Biochemist: The target is UPF0250 protein E2O54_03995 from a Gammaproteobacteria bacterium, with this sequence: MSDQQSPRIEFPCDYPIKIVGENRADFITKVVEVTRRHAPEVTLAQVRVRNSREGNYASVTITIRATGEAQLKRLHADLQTYAAVRLVL

The starting design is a 79-residue minibinder: SPELLAEIAKRKIRNAKNTKEALKIAKEYAKKIGKVAGPKIAKKEAKEVYGEILDVMDTPDELEKAIDAFVNDLKKINQ

The two are predicted to dock like this:
């Protein structure tokens, strides 16, 4: 059972989280705001944005200093409470 | 089944030689998954929505996770 279902993640680590959602004017700002509640160190320097080819969706990739699985789980849950969010990776 | 196709897709994505090839595989299997799920809305979701979502993935790992997310979304559509 040793090396099994989860890779061995050593915290703290740089963890890229990707949030995909509807390309609304406030989508990026809202996602960054929520992420900062869980990872206050995040500034725009850690944020990367892409738009889909048709422009209907945007992805925001935020690299955070992840401190534990509990933090990541809470952040994923909080992000998914916003209607514009379609996917959190 | 959608779940089986998703597992096959993820294996092929993991073994792809680069991210462009992985993206091609992901799009192919999203279409297959939508087709076998049954409802017309699932096929449309695969083509129109997940086609755009897959385009913004940067790594094979992200593509694998997106395939799983699509299968999960289909469960919600079929409720």
């Amino acid at each position: 059972m040793s090396d099994q279902q989860s890779p061995r993640i050593e915290f703290p680590c740089d963890y890229p989280i990707k949030i995909v959602g509807e390309n609304r004017a406030d989508f990026i700002t809202k996602v960054v705001e929520v992420t900062r509640r869980h990872a206050p160190e995040v500034t725009l320097a850690q944020v990367r944005v892409r738009n889909s080819r048709e422009g209907n969706y945007a992805s925001v990739t935020i690299t955070i200093r992840a401190t534990g699985e509990a933090q990541l789980k809470r952040l994923h849950a909080d992000l998914q409470t916003y209607a514009a969010v379609r996917l959190v990776l | 089944s959608p779940e089986l196709l998703a597992e096959i897709a993820k294996r092929k994505i993991r073994n792809a030689k680069n991210t462009k090839e992985a993206l091609k595989i992901a799009k192919e299997y999203a279409k297959k998954i939508g087709k076998v799920a049954g409802p017309k809305i699932a096929k449309k979701e695969a083509k129109e929505v997940y086609g755009e979502i897959l385009d913004v993935m940067d790594t094979p790992d992200e593509l694998e996770k997106a395939i799983d997310a699509f299968v999960n979304d289909l469960k919600k559509i079929n409720q």

Structural biologist: Every structure and effect here comes from computer prediction, with nothing measured in a lab.

Biochemist: The first round puts tryptophan in place of the binder's Asp58. What happens?

Structural biologist: Asp58 sits in a loop and forms salt bridges with the target's Lys18 and Arg50. The substitution is predicted to weaken binding. Tryptophan lies against those residues and target Arg48, but binder Asp55 and Val56 lose their backbone hydrogen bonds to Arg50. A neutral ring probably cannot replace a negative charge in this basic patch.

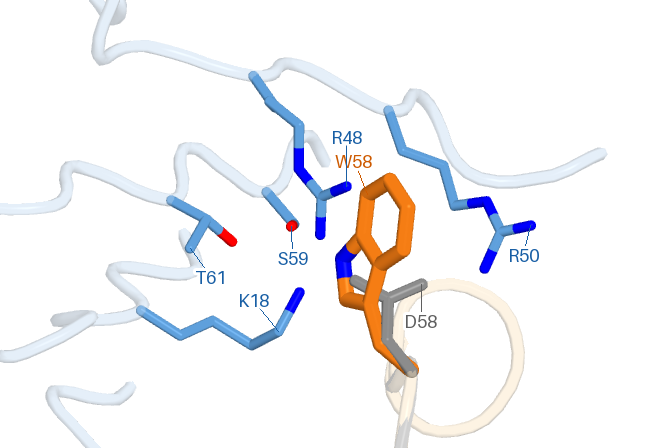
Tryptophan (orange) in place of binder Asp58 (gray), with target residues including Lys18, Arg48 and Arg50 in blue. In every panel, a dashed line is a polar contact in that particular model; the description keeps to bonds found in a majority of the models.

Biochemist: What about methionine in place of binder Glu52?

Structural biologist: This helix 3 glutamate hydrogen-bonds to the target's Ser52 and Asn56 and rests against its Glu54 and Tyr57. The variant underperforms in silico. Methionine keeps most of the packing but none of the hydrogen bonds, suggesting that this target loop prefers a polar partner.

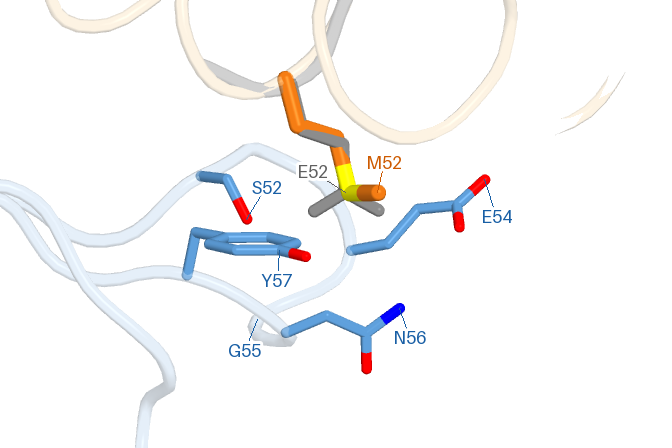
Methionine in place of binder Glu52, beside target Ser52, Asn56 and Tyr57.

Biochemist: And phenylalanine in place of binder Ala66?

Structural biologist: Ala66, on helix 4, only grazes the target's Leu87 and Leu89. The substitution is predicted to be harmless, without a gain, so it is not kept. The ring settles against Leu87, but binder Glu45 loses its salt bridge to target Arg86, and binder Glu62 leaves Leu89. Gains and losses may cancel.

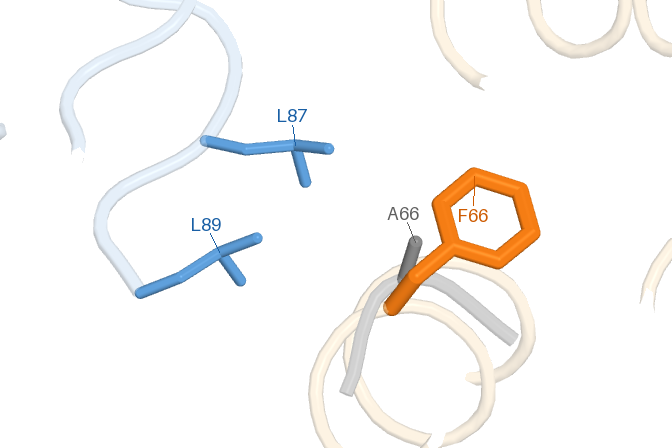
Phenylalanine in place of binder Ala66, with target Leu87 and Leu89.

Biochemist: How does glutamate in place of binder Asp55 fare?

Structural biologist: Asp55, on helix 3, hydrogen-bonds through its backbone to target Arg50. Glutamate is predicted to strengthen binding, and this design becomes the baseline for comparison. It keeps that bond and adds one to the backbone of target Arg53, plausibly because the extra methylene extends its reach. Nearby contacts shift too, with binder Val56 meeting target Asn51 but losing its bond to Arg50.

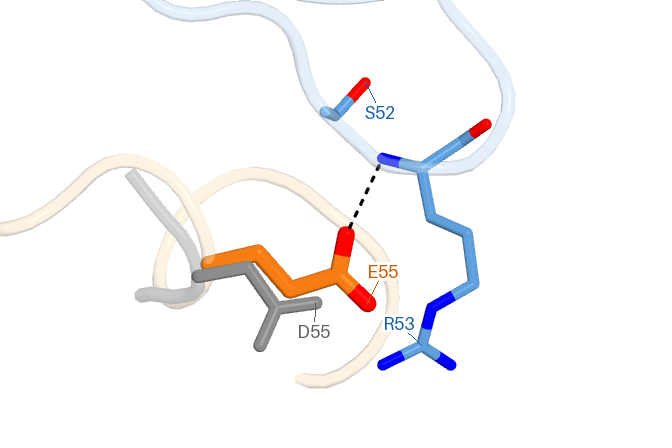
Glutamate in place of binder Asp55, near target Ser52 and Arg53.

Biochemist: What does leucine in place of binder Glu45 do?

Structural biologist: Glu45, on helix 3, makes a salt bridge with target Arg86. This variant is expected to be a much weaker binder. It cannot be placed reliably on the target, so there are no new contacts to interpret. Losing the charge pair is only a possible cause.

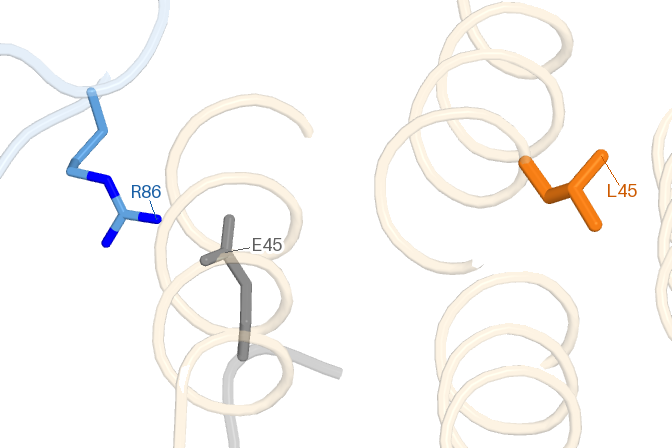
Leucine in place of binder Glu45, overlaid on the baseline's pose beside target Arg86.

Biochemist: And glutamine in place of binder Glu52?

Structural biologist: The glutamate hydrogen-bonds to the target's Ser52 and Asn56, but lies near the negative charge of its Glu54. Glutamine outperforms it in silico and enters the baseline. It retains a hydrogen bond to Asn56 and packing against target Tyr57, while binder Glu55 gains contact with target Ser52, and binder Met57 with target Lys18. Staying polar while removing the repulsion may be the advantage.

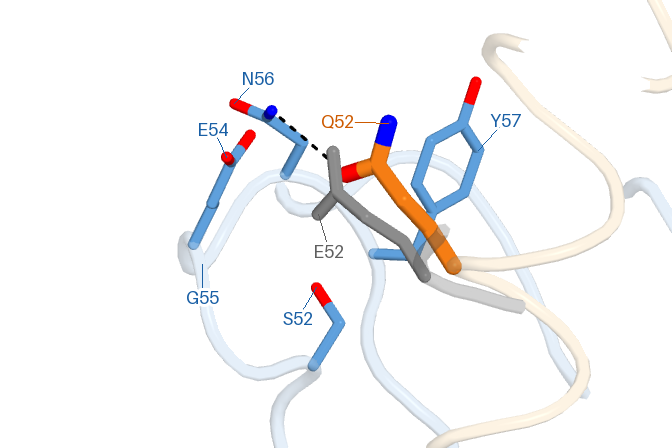
Glutamine in place of binder Glu52, with target Glu54, Asn56 and Tyr57.

Biochemist: This round puts glutamate in place of binder Gln52 and glycine in place of binder Ala69. What follows?

Structural biologist: Gln52 contacts the target's Asn56 and Tyr57, while Ala69, on helix 4, just brushes its Leu87. The pair is expected to hurt. Glu52 recovers its hydrogen bonds to target Ser52 and the Asn56 backbone, and Gly69 remains at the edge of Leu87. Restoring the charge could contribute, but this round cannot separate the two effects.

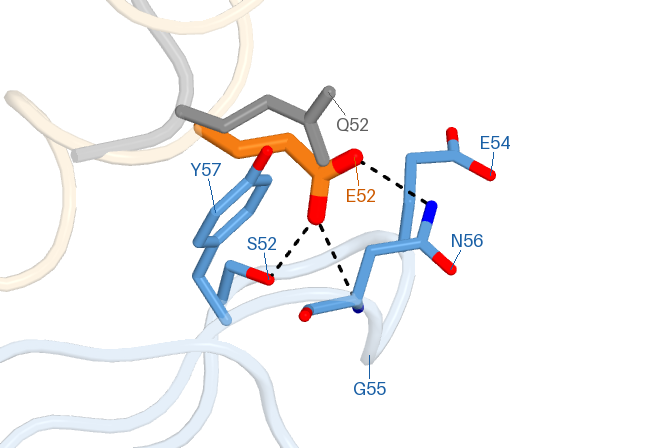
Glutamate in place of binder Gln52, with target Ser52, Glu54 and Asn56.

Biochemist: What about glycine in place of binder Ala69 by itself?

Structural biologist: Again the alanine starts in marginal contact with target Leu87. The substitution is predicted to be harmful. Glycine makes similarly little contact, and binder Gln52 even gains hydrogen bonds, so the contacts don't explain it. Glycine's flexibility might destabilize helix 4 in this design.

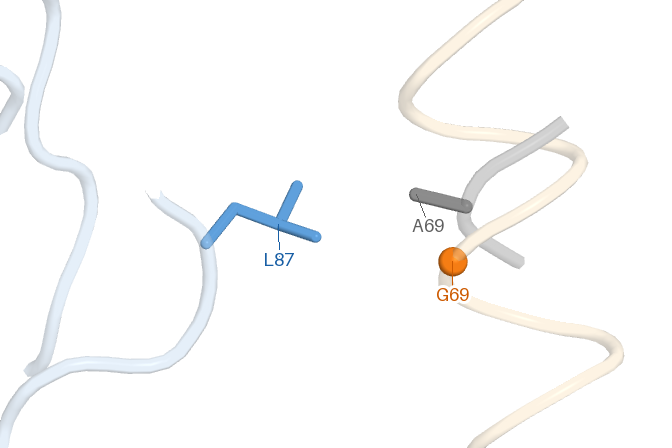
Glycine in place of binder Ala69, beside target Leu87.

Biochemist: Suppose the binder has glycine in place of Ala46 and glutamate in place of Gln52?

Structural biologist: Ala46, on helix 3, has no consistent contact with the target, while Gln52 meets target Asn56 and Tyr57. This design is expected to be a stronger binder and becomes the baseline. Gly46 makes no lasting contact either, and Glu52 resumes its hydrogen bonds, again near target Glu54. Only Gly46 distinguishes this sequence from the earlier Glu55 baseline, so the gain appears to come from glycine. It might adjust how the helix sits, though the contacts offer no explanation.

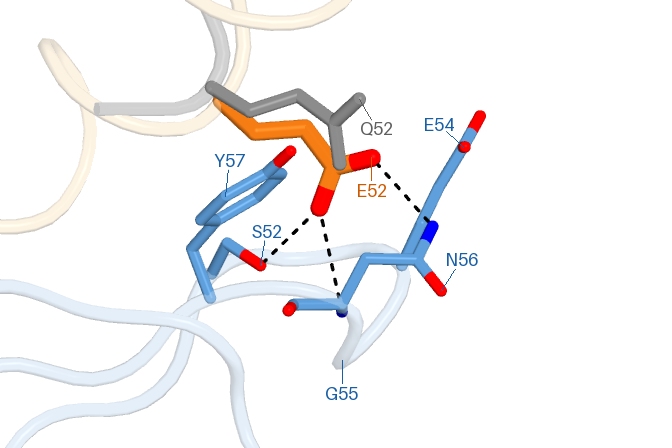
Glutamate in place of binder Gln52, alongside target Ser52, Glu54, Asn56 and Tyr57.

Biochemist: How about glycine in place of binder Ala69 with glutamate in place of binder Asp73?

Structural biologist: Both are on helix 4. Ala69 now rests against target Leu87, and Asp73 forms a salt bridge with target Arg86. Predicted binding is about unchanged, so the baseline stays. Glu73 preserves the bridge, Gly69 mostly loses Leu87, and binder Ile53 and Met57 pick up contacts. These effects may offset one another.

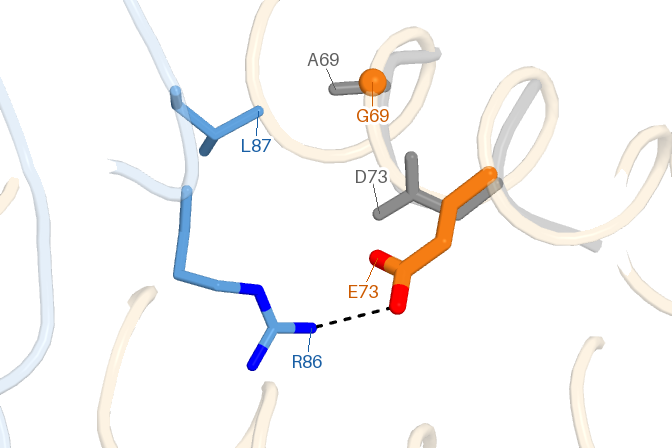
Glutamate in place of binder Asp73 and glycine in place of binder Ala69, with target Arg86 and Leu87.

Biochemist: And valine in place of binder Leu74?

Structural biologist: Leu74 is on helix 4, with no persistent target contact. Valine underperforms in silico. It makes no such contact either, so the interface gives no reason. A smaller, beta-branched side chain may support the binder's own fold less well.

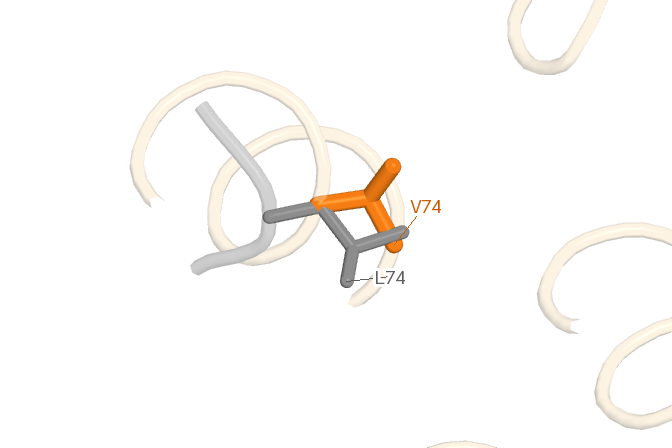
Valine in place of binder Leu74, with no target residue near enough to show.

Biochemist: What happens with aspartate in place of binder Glu52?

Structural biologist: Glu52 hydrogen-bonds to the target's Ser52 and Asn56, including the Asn56 backbone. Aspartate is predicted to weaken binding greatly. It still bonds to Ser52, but loses Asn56 and engages the backbone of target Glu54 instead. Glutamate and glutamine both bond to Asn56, so aspartate is probably too short.

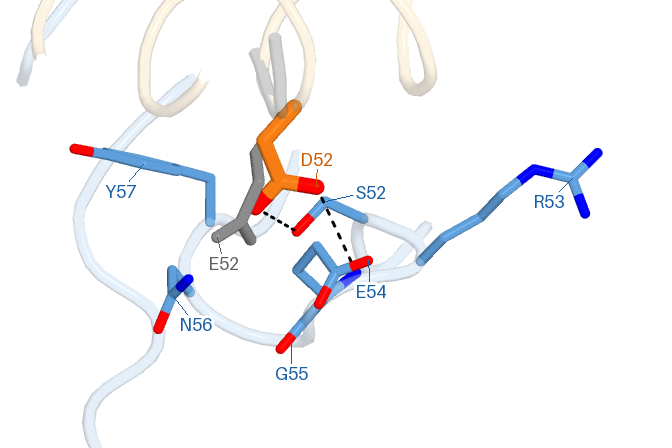
Aspartate in place of binder Glu52, with target Ser52, Glu54 and Asn56.

Biochemist: And tyrosine in place of binder Ile53?

Structural biologist: Ile53, on helix 3, nestles against the target's Val20 and Tyr57. The substitution is expected to hurt badly. The new ring contacts Tyr57 but not Val20, suggesting that a bulky, polar-tipped side chain fits this hydrophobic spot poorly.

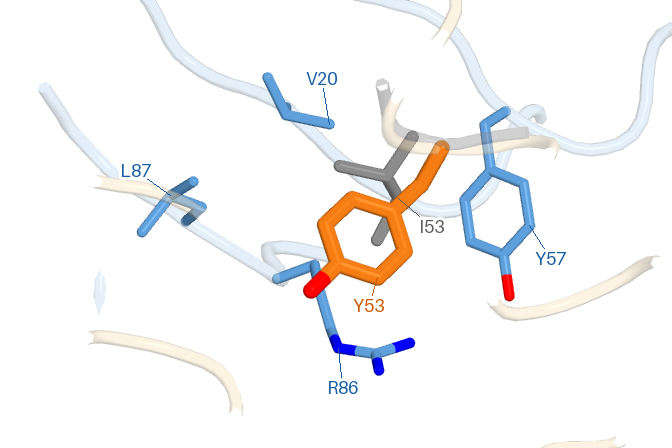
Tyrosine in place of binder Ile53, near target Val20 and Tyr57.

Biochemist: What does leucine in place of binder Glu45 do on the current baseline?

Structural biologist: Glu45 still pairs with target Arg86. Here leucine is predicted to be harmless, though no improvement, and is not kept. It hardly reaches Arg86, while binder Val56 gains contact with target Ala58. The only difference from the earlier leucine variant is neighboring Gly46, so the need for this salt bridge seems to depend on the surrounding sequence.

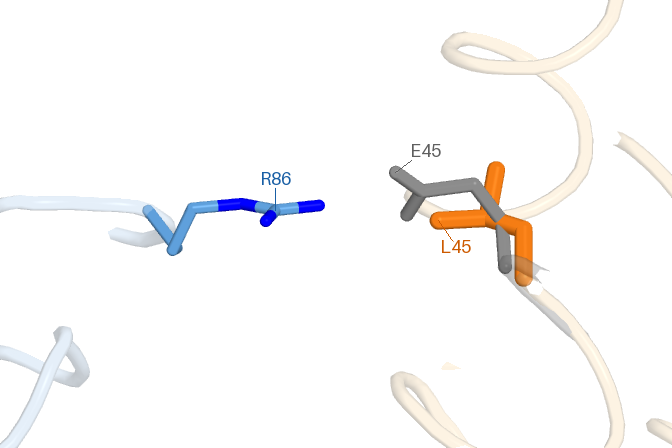
Leucine in place of binder Glu45, with target Arg86.

Biochemist: What about lysine in place of binder Glu55 and histidine in place of binder Met57?

Structural biologist: Both original residues hydrogen-bond through their backbones to target Arg50. Glu55 also bonds to the backbone of target Arg53, and Met57, in the loop, lies against target Leu89. The pair is predicted to be very harmful, and no trustworthy arrangement of the complex emerges. Lysine might be repelled by the arginines, or histidine might spoil the hydrophobic contact, but neither is tested alone.

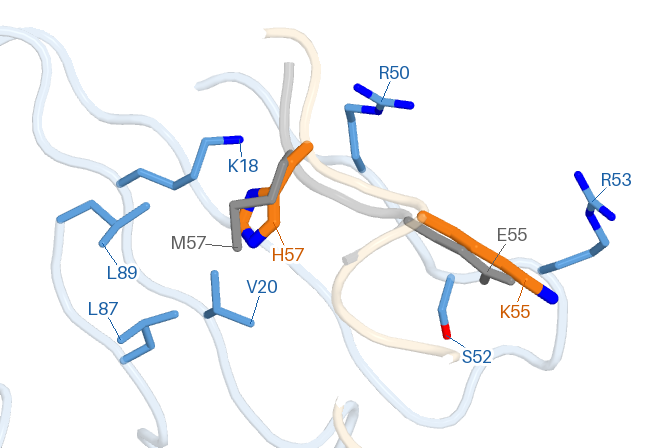
Lysine in place of binder Glu55 and histidine in place of binder Met57, overlaid on the baseline's pose near target Arg50, Arg53 and Leu89.

Biochemist: And isoleucine in place of binder Tyr50 with aspartate in place of binder Glu55?

Structural biologist: Tyr50, on helix 3, skims target Arg86, while Glu55 bonds to target Arg50 and Arg53. This variant underperforms by a wide margin in silico. Ile50 has no stable target contact, and Asp55 keeps Arg50 but loses Arg53. That fits the earlier preference for glutamate's reach, although removing the tyrosine may also matter.

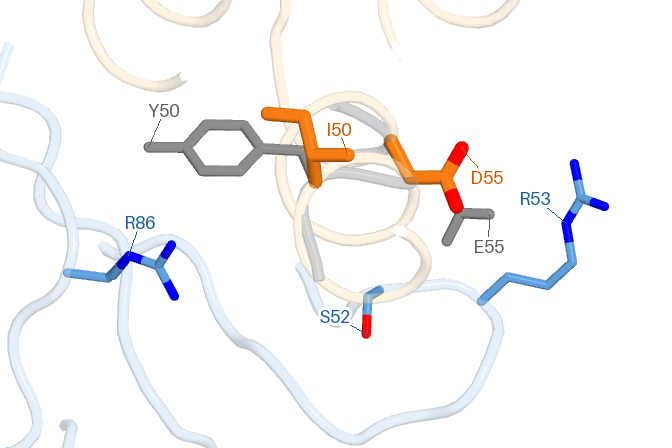
Aspartate in place of binder Glu55 and isoleucine in place of binder Tyr50, with target Ser52, Arg53 and Arg86.

Biochemist: How does serine in place of binder Ile53 fare?

Structural biologist: The isoleucine sits against target Val20 and Tyr57. With serine, the design is expected to be a far weaker binder. Contact with Tyr57 survives, but Val20 is lost, as is a salt bridge from binder Asp58 to target Arg48. Both tyrosine and serine give up Val20, which suggests that this hydrophobic contact matters.

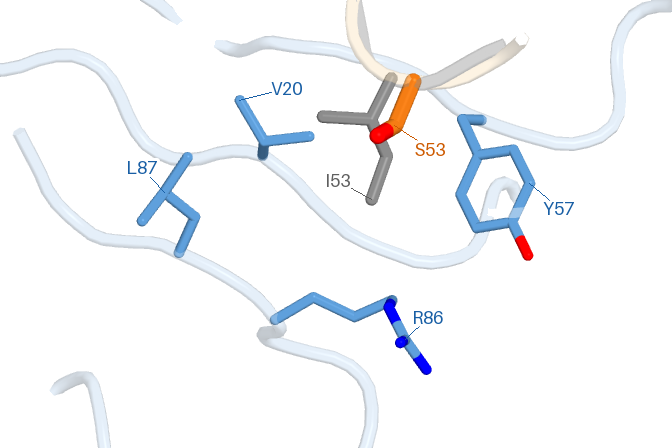
Serine in place of binder Ile53, with target Val20 and Tyr57.

Biochemist: Which design comes out best overall?

Structural biologist: The one with glycine in place of Ala46 and glutamate in place of Asp55. It is predicted to bind much more strongly than the starting design, with a confidently modelled interface. Its sequence is: SPELLAEIAKRKIRNAKNTKEALKIAKEYAKKIGKVAGPKIAKKEGKEVYGEILEVMDTPDELEKAIDAFVNDLKKINQ

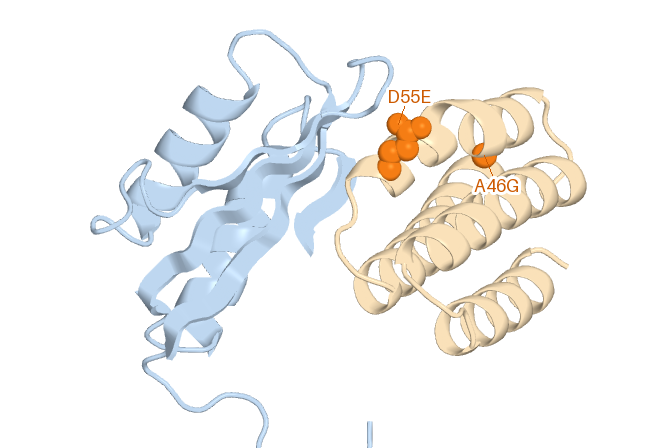
The final complex, with the target in pale blue, the binder in pale orange and the substituted binder residues Gly46 and Glu55 as orange spheres.

Biochemist: So what does this target want from a binder?

Structural biologist: The predictions favor hydrophobic side chains against the target's strands. Binder Ile53 and Val56 cover target Val20, and binder Val49 joins Ile53 on target Tyr57. Binder Met57 and Ala69 meet target Leu89 and Leu87, respectively.

Around these, they favor acids facing the target's basic residues: binder Asp58 with Lys18, Arg48 and Arg50, binder Glu62 with Lys18, and binder Glu45 and Asp73 with Arg86. The target's loop from Ser52 to Asn56 seems to suit long polar side chains, with glutamate at binder position 55 and glutamate or glutamine at 52. Glycine is favored at binder position 46 for reasons the contacts leave open, and with it Glu45 can give way to leucine.

In the binder, the predictions argue against tyrosine or serine at 53, aspartate or methionine at 52, aspartate at 55 and tryptophan at 58, as well as Lys55 combined with His57. Glycine at 69 and valine at 74 are each expected to hurt on their own, so even positions with little target contact need care.